Client: The site on ubiquitin-related modifier 1 mixes greasy side chains, charged residues and glycines that offer little but backbone. How does an antibody Fv satisfy all three?

The target is: MSDAAKGAAGPTIPITIEFTGGLELLFGNERKHKVSLPASMEDGNPTNIAYLLPYLVDNLMQDQRKEMFIMEDNVRPGILVLINDADWELEGEEKYELQAGDNIVFVSTLHGG

The starting Fv is: VH: DVQLQESGPSLVKPSQTLSLTCSVTGDSITNGLWSWIRKFPGNRLEYMGYVINPGVTFYNPSLKSRISITRDTSKNQYYLDLNSVTTEDTATYYCANENFDYWGQGTLVTVSA VL: DIVLTQSPATLSVTPGNSVSLSCRASQSIIGLLHWYQQKSHESPRLLIKAASERVSGIPSRFSGSGSGTDFTLSINSVETEDFGMYFCQQSFQKLLTFGGGTKLEIK

Here is the predicted structure of the unmutated complex.
């Protein structure tokens, strides 16, 4: 259908996701993923990282062990989240509103292989 | 195969900075995260921290005021600096790759007057 | 910090017999527990990752089990090259921690 039509029901924002430290094993052994997200969520609010986390599980994760990535609706405690090279704790964590061209990195020491 | 090799002085005086180099072949240090670990006399292992591209670090909180991990991508090397050392920093120091399936051979550093 | 307690501290075994090494975490680490072997004058060698996944090239006599707080490394029919130190390590939190080790020695 265009798959553009699936992602183009309204404005979209392109972002890059990177998984490191073995997290890529949960996502098909691929470190970098380019995705296009809706600019707004269903409730009309701007798309944020809280939207992104379940999106990654539902659309990119290929491993059934979700708790290695998400626990209690947020990243596992051992995961460092970087938004454009800055710790997400400085950027508002899951409430950070995504911008076109953002680079989001999830870092863990999961021991992939 | 990936190979890592630690190099640096084997003897450092108290209050000085311990500086080590990890030289990497078979992979680029821009791929994934790269770690330092040390083993004290008596077989206690301690994780010191990592560096990940483009230079973001994580440090063991017990070392955070004294540790620096840096890199030189043109030489494919990364470095450990540990400031203000005491005899308690005497240990064998290892570098290791992201998945911990490749380790350097280890270098014993003795801190002694 | 997550404390990993390994027991026993020393395990004496006759080659050909089987052994189990214990690692207990101070809190749940789900399945994020890894096992290493370290022989004298060598670097640690990763054996088992994520509680039960044997690393490529590790003999099948090594196996791991457990989740939550209690983990076991089993060596079926110990061989002479297996003697040395064994460490567990968790990656549930950002700060990785290691157990104090179990020395496997000839009886």

Consultant: Every structure and binding effect here is computed, not measured. Numbering runs sequentially along each chain. Binder residues carry VH or VL, and the rest belong to the target.

Client: Any binding penalty from VH Val56 to Phe with VL Gly31 to Leu?

Consultant: None; the prediction is a bonus. VH Val56 meets only Leu82, whereas the larger ring also reaches Leu80 and Asp87. VL Leu31 grazes Arg65, where glycine had no steady contact. Covering both target leucines probably helps, though the swaps share the credit. Both enter the parent sequence, on which the next mutant is built.

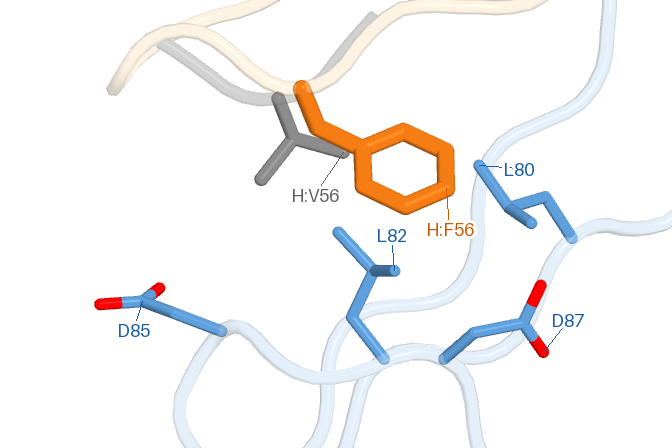
VH Val56 to Phe near Leu80, Leu82, Asp85 and Asp87, with the old side chain gray, the new one orange and target residues blue. Each close-up shows one of several predicted models, with close polar atoms joined by dashes; the discussion ignores those that don't recur across predictions.

Client: True or false: with VH Asn53 to Gly, the Fv no longer binds as well as the parent sequence.

Consultant: False; it is predicted to bind better, and the swap stays. Neither residue holds a target contact, and VH Pro54 leaves Asp85, so contacts don't explain the gain. Glycine may let the loop bend more comfortably.

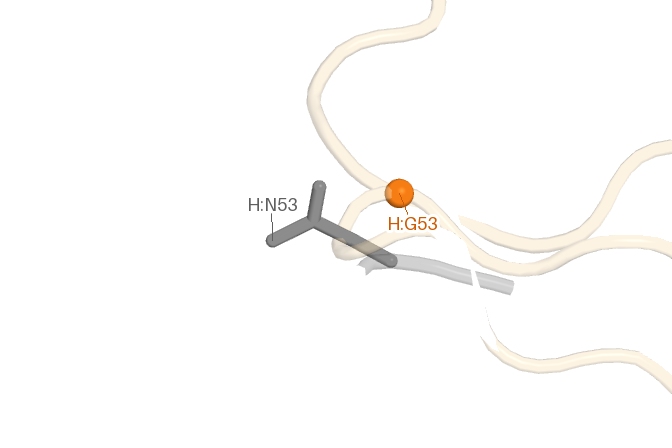
VH Asn53 to Gly, with no target residue close enough to draw.

Client: Does VH Phe100 to Ile with VL Leu32 to Pro reduce affinity?

Consultant: Yes, predicted affinity falls sharply. The VH swap trades Thr109 and Leu110 for His111, while proline loses leucine's hold on Arg76 and His111. Proline could also distort the loop, but either swap may be responsible. Neither stays.

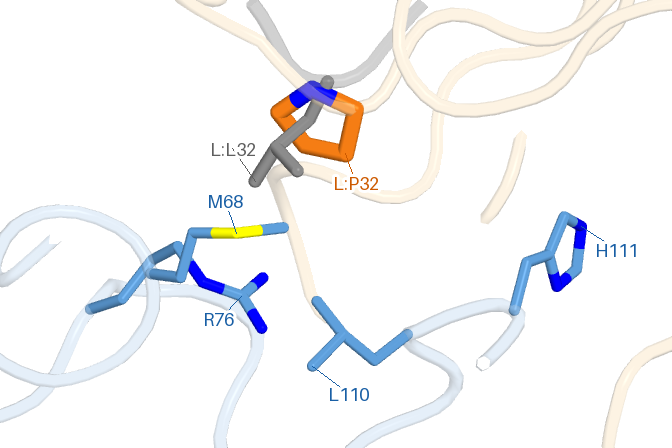
VL Leu32 to Pro near Met68, Arg76, Leu110 and His111.

Client: I'm considering ordering VH Glu98 to Leu with VL Gln89 to Leu. Better or worse?

Consultant: Better; modelled binding improves, and both carry forward. VH Glu98 forms a salt bridge with Arg31 but sits near the like-charged Glu24. Leucine instead rests against Thr109, and VH Asn31 picks up Arg31. The VL swap shifts a faint contact from Leu110 to His111. Relieving charge repulsion may contribute.

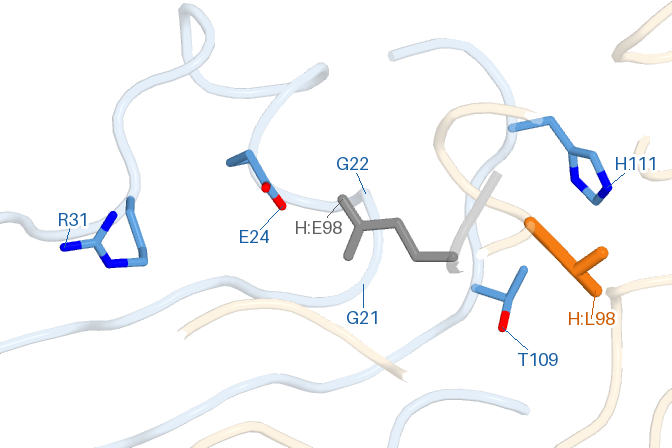
VH Glu98 to Leu near Gly21, Glu24, Arg31 and Thr109.

Client: Is binding impaired by VH Phe100 to Leu with VL Lys49 to Arg?

Consultant: Yes, it is predicted to be impaired, so both are dropped. VH Phe100 now lies against Gly113, while leucine only brushes Gly112 and Gly113. Arginine reproduces lysine's contacts with His111 and Gly112, making the missing ring the likelier cause.

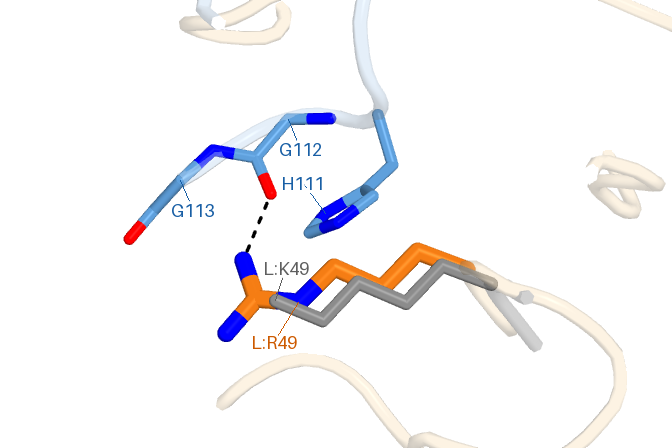
VL Lys49 to Arg near His111, Gly112 and Gly113.

Client: Would VH Phe56 to Asp with VH Asn99 to Ala bind less or more avidly?

Consultant: Less avidly, by prediction, so neither is kept. Aspartate loses Leu80 and puts a charge beside Leu82. Alanine loses asparagine's hydrogen bonds to the backbone of Leu110, Gly112 and Gly113, and only skims Gly21 and Gly22. Both changes plausibly hurt.

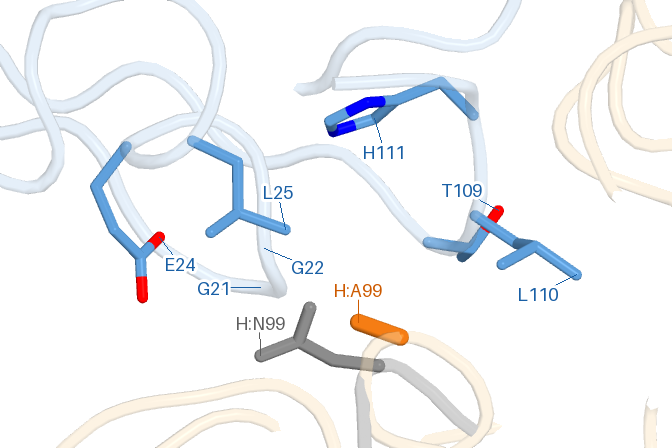
VH Asn99 to Ala near Gly21, Gly22, Thr109 and Leu110.

Client: Any penalty from VH Leu33 to Phe?

Consultant: Yes, a large predicted penalty, so leucine stays. Contact moves from Gly21 to Val107 and Thr109, while VH Asn31 and VH Gly32 lose their hydrogen bonds to Arg31 and Thr20. The ring seems to displace its own loop.

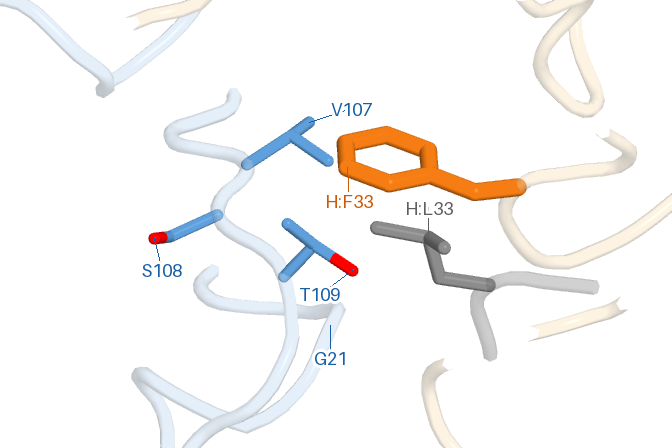
VH Leu33 to Phe near Gly21, Val107, Ser108 and Thr109.

Client: True or false: VL Leu31 to Ile weakens binding.

Consultant: False; it is expected to bind about as well. Leucine leans on Met68 and isoleucine merely grazes Arg65, suggesting that this contact matters little. The parent sequence stands.

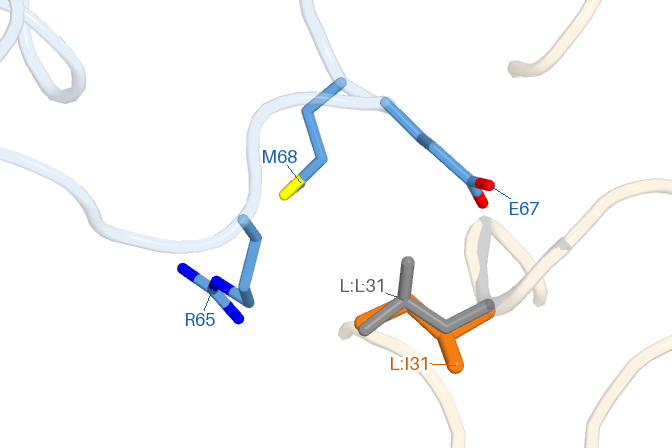
VL Leu31 to Ile near Arg65, Glu67 and Met68.

Client: Does VH Asn31 to Ser reduce affinity?

Consultant: No, computed affinity is about unchanged. Serine still touches the target's Arg31 but lacks asparagine's hydrogen bond, which therefore looks dispensable. The swap is not adopted.

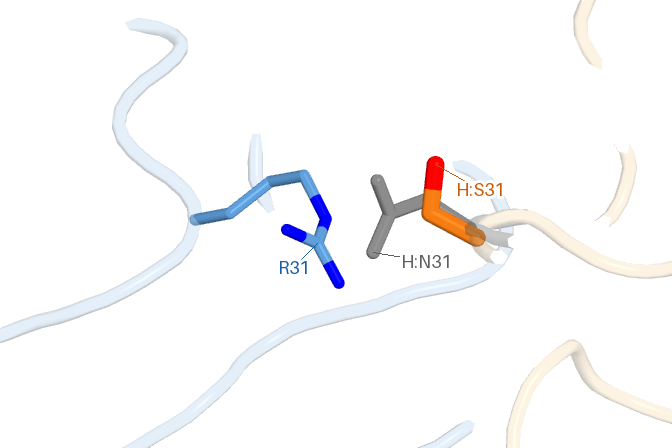
VH Asn31 to Ser beside the target's Arg31.

Client: If I order VH Leu33 to Gln, will it bind better or worse?

Consultant: Worse; predicted binding drops, and leucine remains. Glutamine leaves Gly21 to form hydrogen bonds with Thr109 and the Ser108 backbone, but the loop's bonds to Arg31 and Thr20 disappear. As with phenylalanine, new contacts apparently cost the loop its seating.

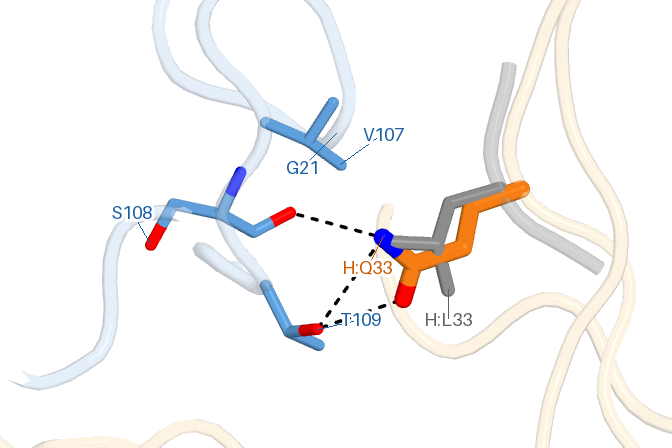
VH Leu33 to Gln near Gly21, Val107, Ser108 and Thr109.

Client: Is binding impaired by VH Phe100 to Ala with VL Glu53 to Trp?

Consultant: Yes, modelled binding suffers, and the mutant is set aside. Alanine gives up the Gly113 contact, and neutral tryptophan cannot replace glutamate's salt bridge with Arg65. Neither newcomer finds a steady partner, and either loss could matter.

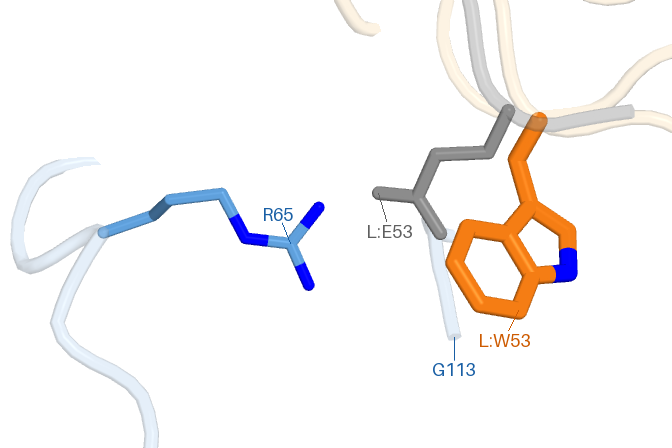
VL Glu53 to Trp near Arg65 and Gly113.

Client: Does VH Leu98 to Gln with VL Lys49 to Ser bind less or more avidly?

Consultant: Less avidly in the prediction, so neither carries forward. Glutamine exchanges Thr109 packing for hydrogen bonds to Glu24 and the Gly21 backbone. Serine keeps His111 but loses Gly112, presumably for lack of reach. New hydrogen bonds may not repay the cost of stripping water from polar groups.

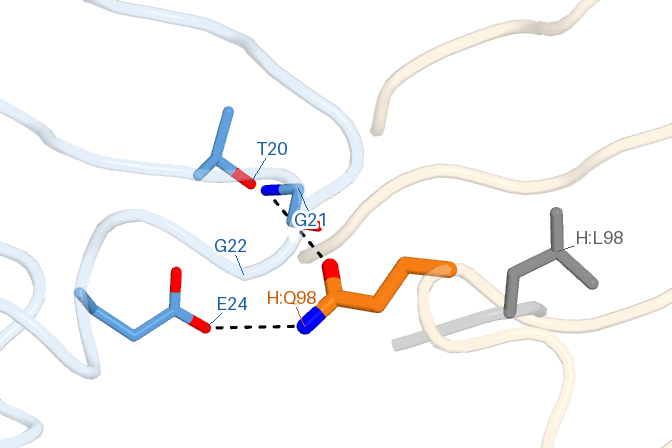
VH Leu98 to Gln near Thr20, Gly21, Gly22 and Glu24, with the old binder laid onto the new pose.

Client: Any penalty from VL Leu32 to Ile with VL Phe92 to Val?

Consultant: Yes, a heavy computed penalty, and both are rejected. Isoleucine keeps Arg76 but loses Met68. Valine retains Met71, Arg76 and Gly78, yet loses Pro77 and the hydrogen bond to Arg76. Both branch close to the backbone and may fill this surface poorly.

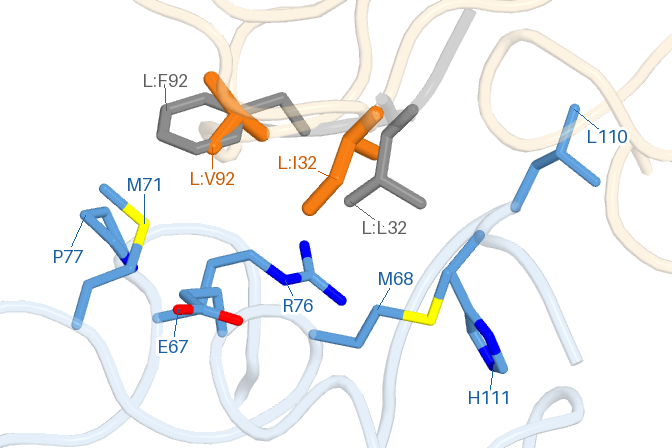
VL Phe92 to Val and VL Leu32 to Ile near Met68, Met71, Arg76 and Pro77.

Client: True or false: VH Leu98 to Lys with VL Lys94 to Leu binds less well than the parent sequence.

Consultant: True, far less well by prediction, so neither stays. VH Lys98 leaves Thr109 for Gly21 and a salt bridge with Glu24, while VH Asn99 loses bonds to Leu110 and Gly112. VL Leu94 keeps lysine's contacts with Gly78 and Leu80, so a disturbed VH loop is the likelier explanation.

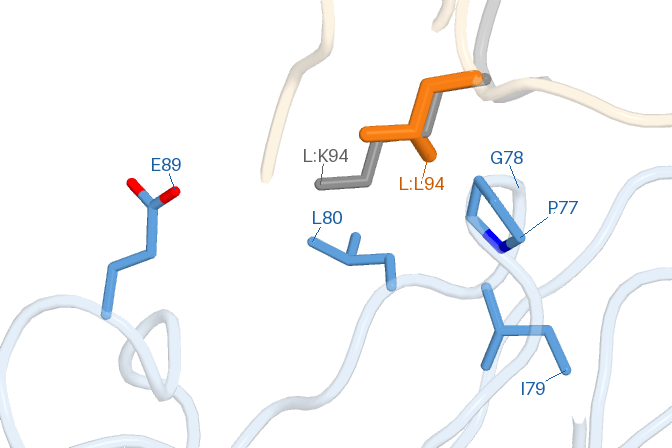
VL Lys94 to Leu near Gly78, Leu80 and Glu89.

Client: Does VH Tyr50 to Ser reduce affinity?

Consultant: Yes, it lowers predicted affinity, so tyrosine stays. Its ring presses against Val107, whereas serine has no lasting contact. VH Asn31 and VH Leu33 also lose Arg31 and Gly21, suggesting that the ring helps seat the wider interface.

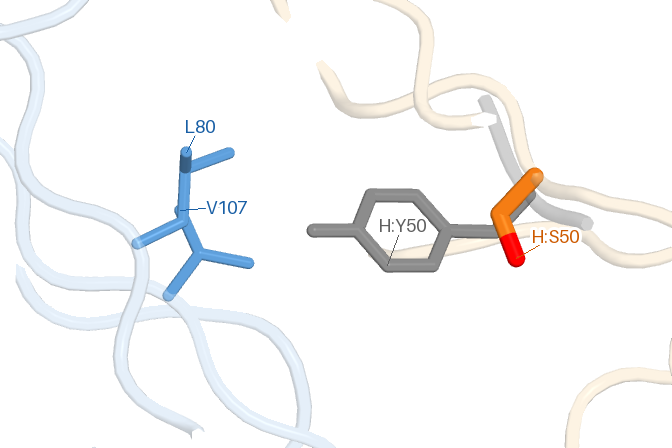
VH Tyr50 to Ser near Leu80 and Val107.

Client: Suppose I order VH Leu98 to Tyr with VL Phe92 to Lys. Better or worse?

Consultant: Much worse in modelled binding, and neither is retained. Tyrosine sits on Gly21 and Gly22 instead of Thr109. Lysine keeps Met71 and Gly78 but loses Arg76 and Pro77, perhaps repelled by the arginine. The two effects cannot be separated.

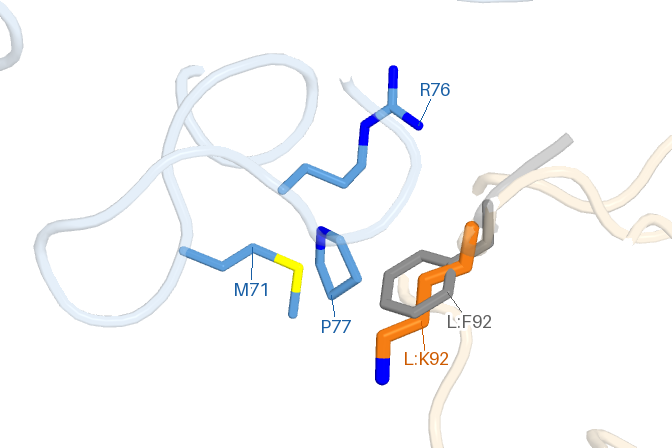
VL Phe92 to Lys near Met71, Arg76 and Pro77.

Client: Is binding impaired by VH Phe56 to Tyr?

Consultant: No, it is predicted to be preserved. Either ring covers Leu80 and Leu82. Tyrosine adds a hydrogen bond to Asp87 without clear benefit, so phenylalanine remains.

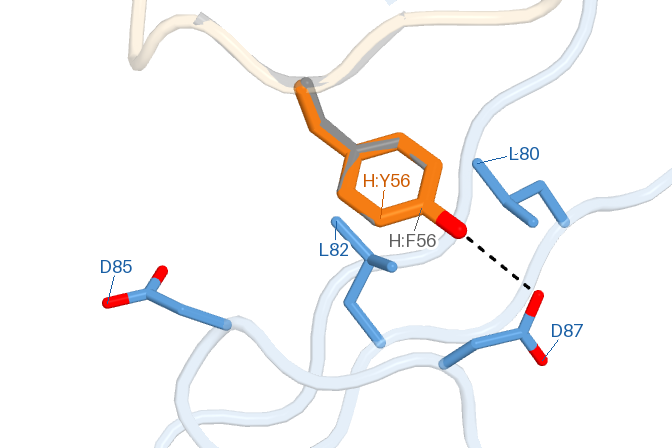
VH Phe56 to Tyr near Leu80, Leu82, Asp85 and Asp87.

Client: Which design is best overall?

Consultant: The one combining VH Asn53 to Gly, VH Val56 to Phe, VH Glu98 to Leu, VL Gly31 to Leu and VL Gln89 to Leu. It is predicted to bind far better than the start, with a confidently modelled interface.

Its sequence is: VH: DVQLQESGPSLVKPSQTLSLTCSVTGDSITNGLWSWIRKFPGNRLEYMGYVIGPGFTFYNPSLKSRISITRDTSKNQYYLDLNSVTTEDTATYYCANLNFDYWGQGTLVTVSA VL: DIVLTQSPATLSVTPGNSVSLSCRASQSIILLLHWYQQKSHESPRLLIKAASERVSGIPSRFSGSGSGTDFTLSINSVETEDFGMYFCLQSFQKLLTFGGGTKLEIK

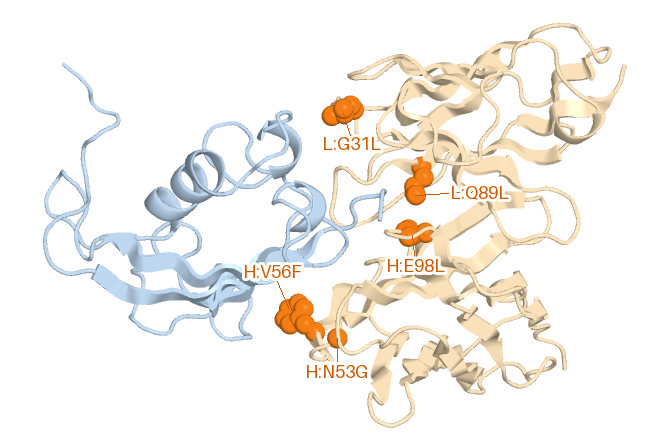
The final complex, with the target pale blue, the binder pale orange and side chains that differ from the start as orange spheres.

Client: What does this target want from a binder?

Consultant: The predictions favor aromatic rings at VH 50 against Val107 and at VH 56 over Leu80 and Leu82, with leucine at VH 33 and glycine at VH 53.

On evidence from paired swaps only, they also favor VH Leu98 on Thr109, VL Leu32 and VL Phe92 around Arg76, and VL Glu53 opposite Arg65. The target's tail, from Leu110 to Gly113, is held by hydrogen bonds from VH Asn99 and VL Lys49 and by the ring of VH Phe100. Position 31 in either antibody chain tolerates the conservative swap tried.

They argue against shrinking the rings, putting charge at VH 56, VH 98 or VL 92, and chasing new polar contacts at the expense of existing backbone hydrogen bonds.